The target is the EKC/KEOPS complex subunit CGI121 from Pocilloporidae.

Target sequence: MAEEFIVQYSVQSNPSYTTNMALFTDVTNSSELRQLIIQGKIEAALLNASMIIDPFHVAIAGHKALQLFQQGKMKTKTLHSEIVFNLSPSTNINESFKKFGILDSTTSVLVVIVTQENANKKISEISKFINGEQVSITALSTISDQEKIKKIYGISDEELQCSSLQDGVITRVATKDAA

Starting nanobody, numbered sequentially along the chain: QVQLVESGGGLVQPGGSLRLSCAASGSGVISYLRGWYRQAPGKQRELVAHILSSGSTNYADSVKGRFTISRDNAKNTVYLQMNSLKPEDTAVYYCNEISVRYYGPGGRKTTLYFSWGQGTQVTVSS

Predicted complex (target, then binder):
Amino acid sequence: MAEEFIVQYSVQSNPSYTTNMALFTDVTNSSELRQLIIQGKIEAALLNASMIIDPFHVAIAGHKALQLFQQGKMKTKTLHSEIVFNLSPSTNINESFKKFGILDSTTSVLVVIVTQENANKKISEISKFINGEQVSITALSTISDQEKIKKIYGISDEELQCSSLQDGVITRVATKDAA
Amino acid sequence: QVQLVESGGGLVQPGGSLRLSCAASGSGVISYLRGWYRQAPGKQRELVAHILSSGSTNYADSVKGRFTISRDNAKNTVYLQMNSLKPEDTAVYYCNEISVRYYGPGGRKTTLYFSWGQGTQVTVSS
Repeated sequence: MAEEFIVQYSVQSNPSYTTNMALFTDVTNSSELRQLIIQGKIEAALLNASMIIDPFHVAIAGHKALQLFQQGKMKTKTLHSEIVFNLSPSTNINESFKKFGILDSTTSVLVVIVTQENANKKISEISKFINGEQVSITALSTISDQEKIKKIYGISDEELQCSSLQDGVITRVATKDAA
Repeated sequence: QVQLVESGGGLVQPGGSLRLSCAASGSGVISYLRGWYRQAPGKQRELVAHILSSGSTNYADSVKGRFTISRDNAKNTVYLQMNSLKPEDTAVYYCNEISVRYYGPGGRKTTLYFSWGQGTQVTVSS
């Protein structure tokens, strides 16, 4: 296992929790992985990596999920499903899972774990279920579908003349509840 | 740790102007986003404006064309210029910041800081 491939975020107000990410490519068993999530055997968010612009994108959603969890105000049943919902610009939970969660055909998977425990161990355990190759998080820039991300977040060509796609995405995730 | 201090609130007549300031103190972190939120009595806190480290700005629809967010990096201060004020702009205005500290090999470990000021009252009343 390559520890250098795991990206970790913590939040100063909640220092016992970390949000941890590992990227897998050439995944062939996303249908099985989806069933394992439904059965509660995988306690992680398994994201469609093509919809993620940057690790910071996910870190913001993870922080929001933790805040909502602590306040008893989550819209979904688990921290990990809340991350998927918070990534989405939609207020429809099922649409959010379709756009940002893995589908049966997904081949690039970003594993996201919010935990108080050792994240490397947790990711190692989950990787046993994944028929694919763990790669460096830096590969995300070549996997991200920027045109689809732009469309889903409703980012116009005019906005992109003045700011980056990454800025447009992160600001929408950071302000979703306020908008 | 980052501390945010708002100032510039007060009582103003409709159509008037105010300039809010948000000074940050503390070091060792990189500011990514600084913003203004407001909360009227009995209502949820809502976004007003934010500015990113890149200089990109975003505004709530209710304030576009009337409010301007700007930054003075030398003073580590973000401003909200509020023009054409309306009674519905009456609220406590809060500054917030999202900032980061990188550490570990290659900066792969990151601590996020979500900081809030204590708020400054803005009252628009005839």

Every structure and effect described here came from comparing computed models, and none was measured.

Round 1 changed the binder's Lys109 to Gln and Leu112 to Arg, both in CDR3. Once these swaps were introduced, the nanobody became a far weaker binder in the prediction. Lys109 had only grazed the target's Gln8. Leu112 had nestled among the target's Tyr9, Val11, Phe56 and Ala59, while its backbone hydrogen-bonded to Ser10 and Gln12. The variant could not be placed reliably on the target. Burying a charge in that hydrophobic patch was the likelier cause, although the swaps were not tested separately. Both were dropped.

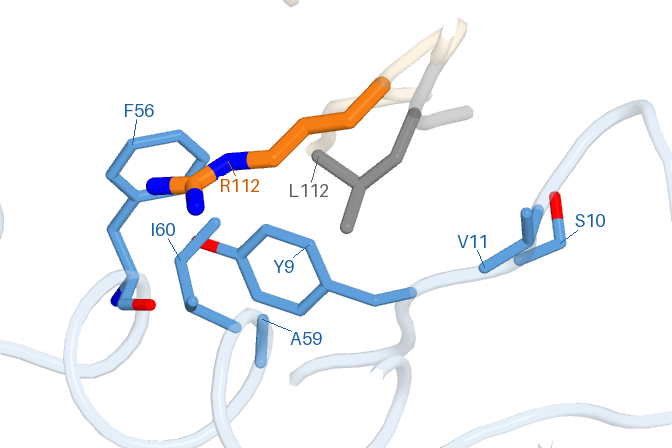
Leu112 to Arg, laid onto the earlier design's pose, with the old side chain in gray, the new one in orange and target residues, including Tyr9, Val11, Phe56 and Ala59, in blue. These views use one predicted model apiece and draw its polar contacts as dashes; the discussion ignores those that don't recur across predictions.

Round 2 paired Tyr32 to Arg in CDR1 with Arg108 to Ile in CDR3. The swaps left the binder's predicted hold tighter than the baseline's. Tyr32 had rested on the target's Phe56 and Ile170 and hydrogen-bonded to Asp167. Arg32 kept the Phe56 contact and formed a salt bridge with the target's Asp54, a suitable use of a long side chain with a charged tip. Ile108 gave up the arginine's contacts with the target's Glu4 but retained the backbone pairing with Gln8. Neither swap could be credited alone, and both entered the baseline.

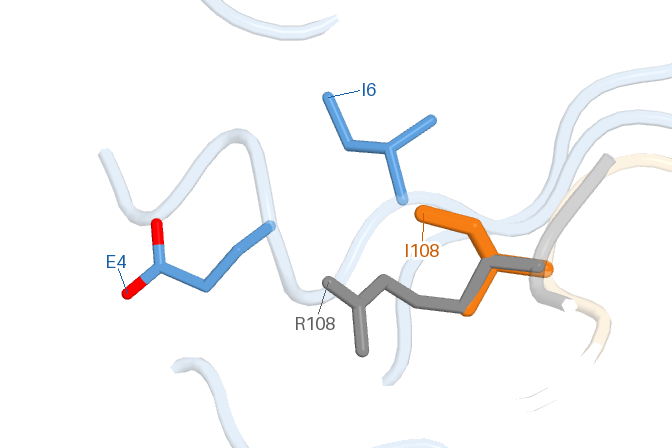
Arg108 to Ile, with the target's Glu4 and Ile6.

In round 3, when Ile98 to Leu was introduced in CDR3, the modelled complex was weaker. Ile98 had touched the target's Phe56, and Leu98 reached Ile60 as well, but the binder's Arg32 lost its salt bridge to Asp54. Moving the branch point of a side chain can nudge its neighbours, which may have outweighed the added packing. Ile98 stayed.

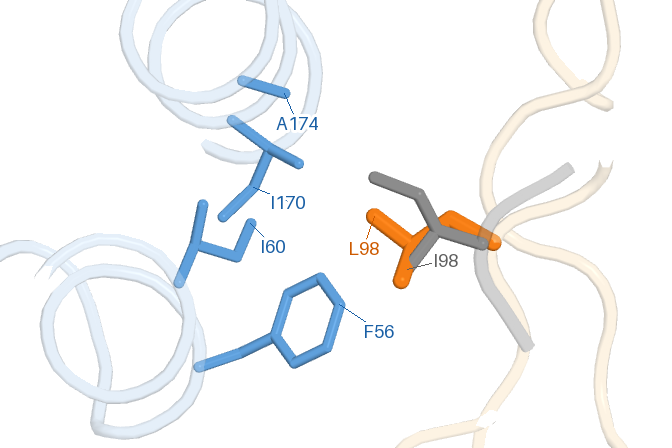
Ile98 to Leu, with the target's Phe56, Ile60, Ile170 and Ala174.

Round 4 swapped Leu52 to His in CDR2, and the complex was predicted to form more readily. In the baseline, Leu52 had leaned only on the target's Asp167. His52 lay against Asp167, Ile170 and Thr171 and hydrogen-bonded to Thr171. This stretch of target helix mixes polar and hydrophobic groups, so a compact ring able both to pack and to hydrogen-bond probably matched it better. His52 was carried forward.

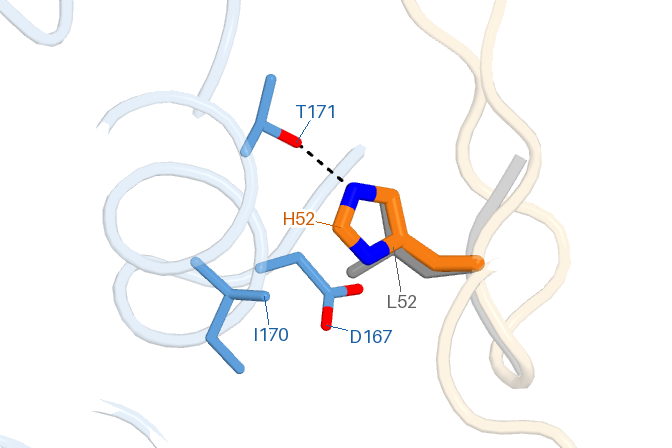
Leu52 to His, with the target's Asp167, Ile170 and Thr171.

Round 5 changed Leu112 to Gly, a swap computed to be strongly affinity-reducing. No dependable binding arrangement emerged. Glycine could in principle keep the backbone bonds to the target's Ser10 and Gln12, but it had no side chain to cover Tyr9, Val11, Phe56 and Ala59, and it would have made CDR3 more flexible. Together with round 1, this suggested that the position needed a hydrophobic side chain. Leu112 was retained.

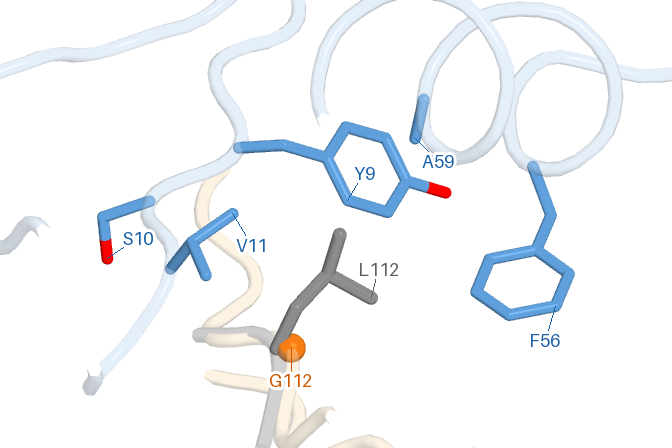
Leu112 to Gly, with the target's Tyr9, Ser10, Val11, Phe56 and Ala59.

Round 6 took Ser54 to Arg in CDR2. With this swap in place, the nanobody became a weaker binder in the model. The serine had hydrogen-bonded to the target's Asp167, whereas the arginine found no lasting partner. The binder's His52 gained a hydrogen bond to the Asp167 backbone, but that apparently did not compensate. An opposite charge nearby does not guarantee a salt bridge, and arginine was probably too long for a spot that a short hydroxyl already reached. The swap was discarded.

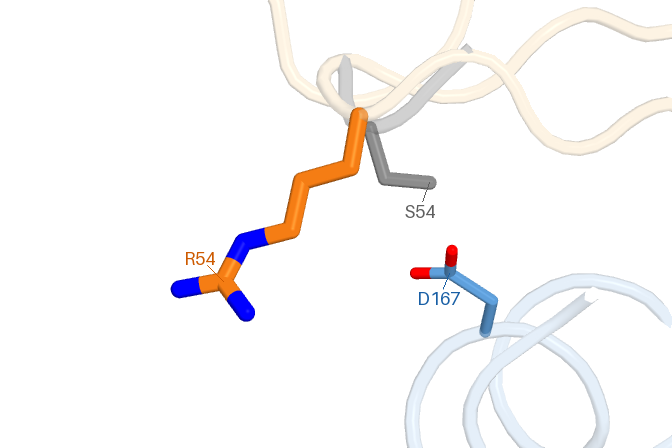
Ser54 to Arg, with the target's Asp167.

Round 7 combined Arg32 to Lys with Ser56 to Ile, the latter in CDR2. They left the predicted grip much looser than the baseline's, and the model settled on no convincing complex. Arg32 had bridged to the target's Asp54 and touched Phe56. The binder's Ser56 had sat against the target's Ser163, hydrogen-bonding to Asp167 and the Cys162 backbone. Lysine kept the charge without arginine's flat guanidinium group, while isoleucine replaced a hydroxyl with hydrophobic bulk. This round could not apportion the loss, and neither swap was kept.

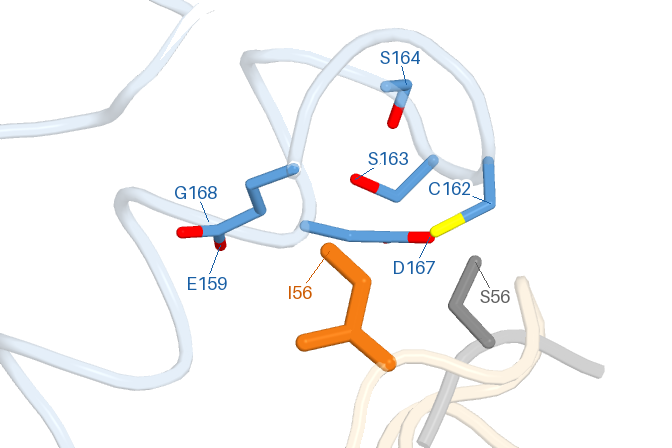
Ser56 to Ile, with target residues including Cys162, Ser163 and Asp167.

When round 8 introduced His52 to Arg, the computed complex was far weaker. The histidine's fit against the target's Asp167, Ile170 and Thr171 gave way to a model with no trustworthy placement. Since both leucine and histidine had been accommodated here, arginine's length and charge were plausibly too much for this closely packed site. His52 remained.

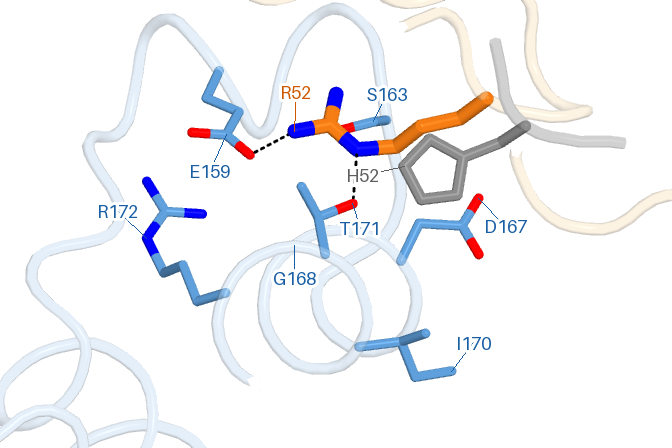
His52 to Arg, with target residues including Asp167, Ile170, Thr171 and Arg172.

In round 9 the binder underwent Thr110 to Trp in CDR3, and its complex was expected to form more readily. Thr110 had paired its backbone with the target's Gln8 and Ser10 and packed only against Tyr9. Trp110 preserved all of this and extended to Val7, Pro55, Phe56 and Ala59, spanning the hydrophobic surface between a target strand and helix. Elsewhere, the binder's Arg32 lost its salt bridge, Thr111 its hydrogen bond to Ser10, and Leu112 its contact with Ala59. The broad coverage of the indole ring seemed to be worth more than those losses. Trp110 joined the baseline.

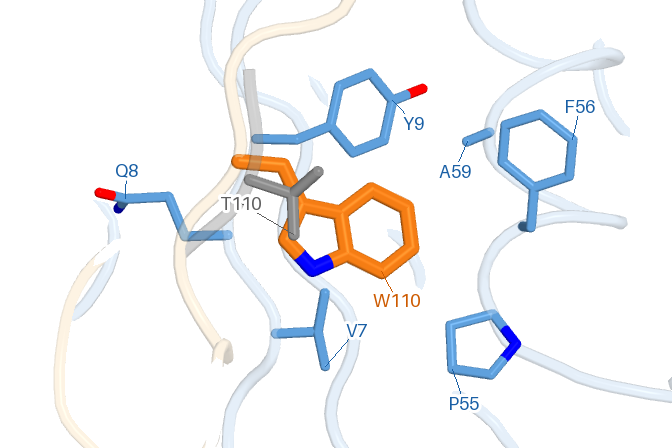
Thr110 to Trp, with the target's Val7, Gln8, Tyr9, Pro55, Phe56 and Ala59.

Round 10 made two swaps, Ile108 to Leu and Leu112 to Tyr, which together were affinity-reducing in the prediction. Leu108 reproduced the isoleucine's packing on the target's Glu4, present in this baseline, and its backbone pairing with Gln8. Tyr112 held on to Tyr9 and the backbone bonds, but left Val11 for Phe56 and Ala59, both of which the binder's Trp110 lost. The two large rings appeared to compete for one surface, though a contribution from Leu108 could not be excluded. The baseline stood.

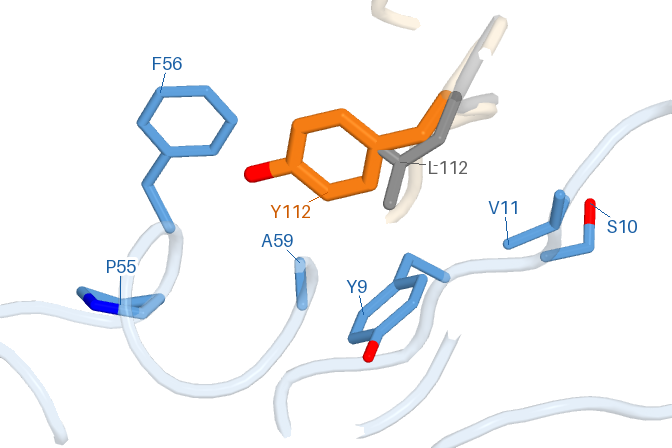
Leu112 to Tyr, with target residues including Tyr9, Val11, Phe56 and Ala59.

Once round 11 had changed Asn58 to Gln in CDR2, the nanobody was predicted to bind about as tightly as before. Asn58 had rested against the target's Thr171. The longer glutamine did so too and added hydrogen bonds to Glu159, Ser163 and Thr171. Such bonds often merely replace bonds to water, and fixing a flexible side chain has a cost, which might explain the even result. The baseline kept Asn58.

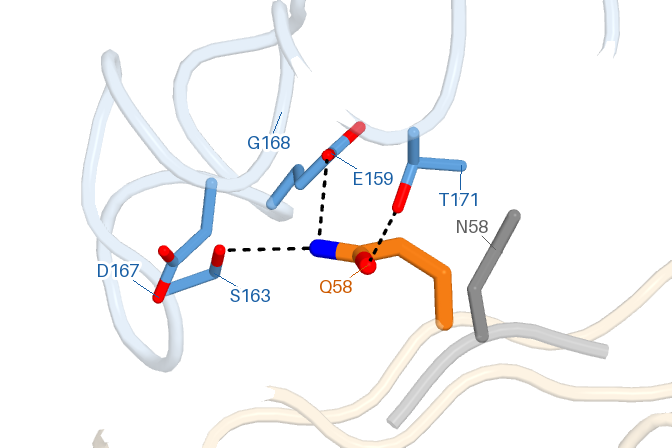
Asn58 to Gln, with target residues including Glu159, Ser163 and Thr171.

Round 12 swapped Gly107 to Ser in CDR3, leaving the modelled hold looser than the baseline's. Neither residue made persistent contact with the target, so the effect looked indirect. The binder's Arg32 recovered its salt bridge, and Trp110 and Thr111 gained hydrogen bonds involving the target's Ser10, but Trp110 came away from Val7, Pro55 and Phe56. Glycine may have permitted a loop shape that seated the tryptophan, and the polar gains apparently could not replace that packing. Gly107 stayed.

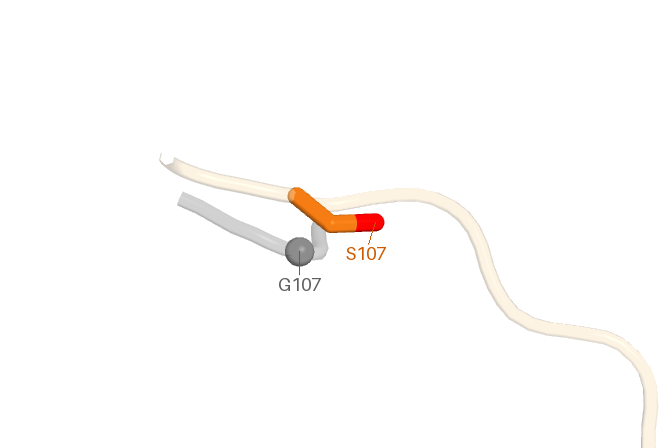
Gly107 to Ser, with no target residue near enough to be drawn.

When Lys109 to Asn was introduced in round 13, the predicted complex was weaker. Both residues merely brushed the target's Gln8, so the contacts did not explain the difference. The swap was set aside.

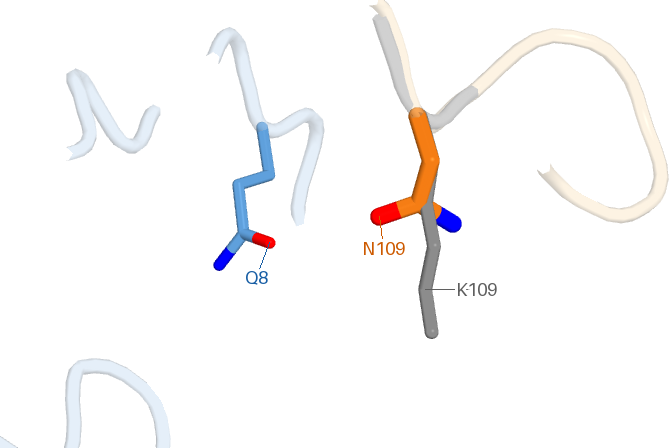
Lys109 to Asn, with the target's Gln8.

Round 14 changed Tyr113 to Ile in CDR3, and the complex was computed to form less readily. Both side chains lay against the target's Gln12, but their surroundings shifted. The binder's Leu112 traded Val11 for Ala59 and His63, and Thr111 regained its bond to Ser10. Meanwhile, Trp110 lost the target's Pro55 and the framework residue Tyr37 lost Ala178. The branched isoleucine may have altered how CDR3 sat, with effects across the interface. Tyr113 was kept.

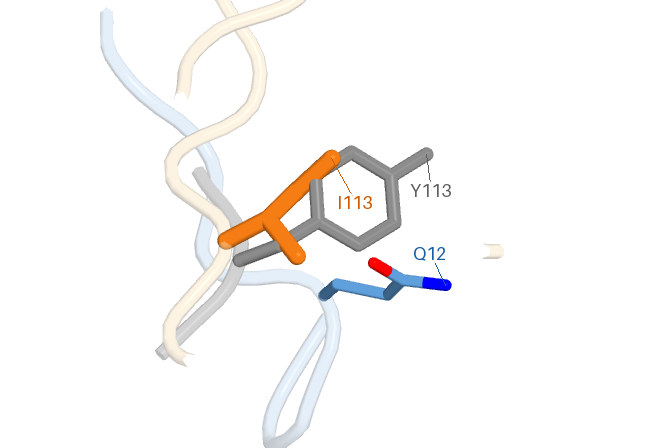
Tyr113 to Ile, with the target's Gln12.

Round 15 tested Ser56 to Ile by itself, and the prediction marked it as strongly affinity-reducing. The serine had touched the target's Ser163 and hydrogen-bonded to Asp167, while the variant had no credible bound structure. Isoleucine probably crowded this polar site and deprived the aspartate of a partner. This swap could therefore have sufficed for the loss in round 7, leaving the effect of Lys32 unknown. It was not adopted.

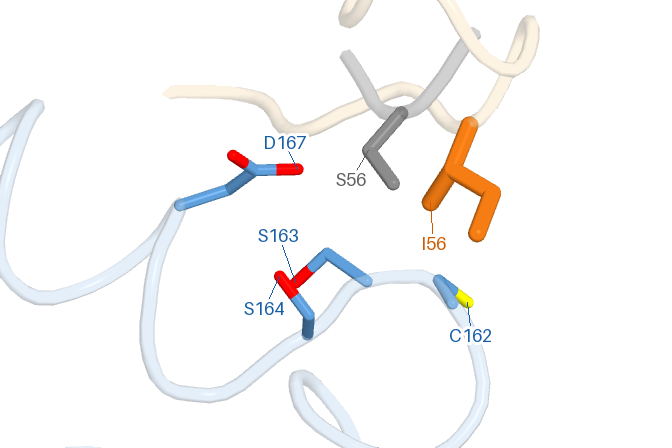
Ser56 to Ile, with the target's Cys162, Ser163, Ser164 and Asp167.

The best design overall was the baseline set in round 9, carrying Tyr32 to Arg, Leu52 to His, Arg108 to Ile and Thr110 to Trp. It was predicted to bind far better than the starting nanobody, with moderate confidence in the modelled interface.

Final sequence: QVQLVESGGGLVQPGGSLRLSCAASGSGVISRLRGWYRQAPGKQRELVAHIHSSGSTNYADSVKGRFTISRDNAKNTVYLQMNSLKPEDTAVYYCNEISVRYYGPGGIKWTLYFSWGQGTQVTVSS

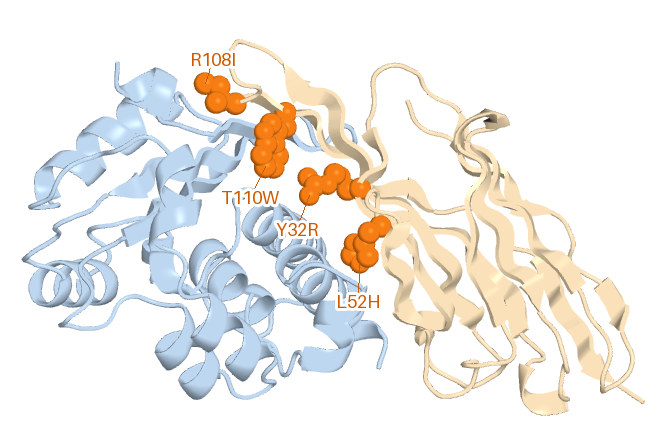
The whole final complex, with the target in pale blue, the binder in pale orange and the side chains that differ from the start as orange spheres.

On this target, the predictions favored a CDR3 that paired its backbone with the target's Gln8, Ser10 and Gln12 and covered the adjacent hydrophobic surface. That called for a large aromatic ring at binder position 110 and leucine at 112, alongside the binder's Ile98, Val100 and Phe114, with Gly107, Lys109 and Tyr113 left in place. Around the target's Asp167 and Thr171, they favored compact hydrogen-bonding side chains: histidine at binder position 52 and serine at 54 and 56. Arg32 and Ile108 were favored as a pair, although the arginine's salt bridge proved dispensable. The models argued against arginine at 52 or 54, hydrophobic bulk at 56, and glycine at 112, and probably against a charge or a competing ring there too. Extra polar contacts were not worth unseating Trp110.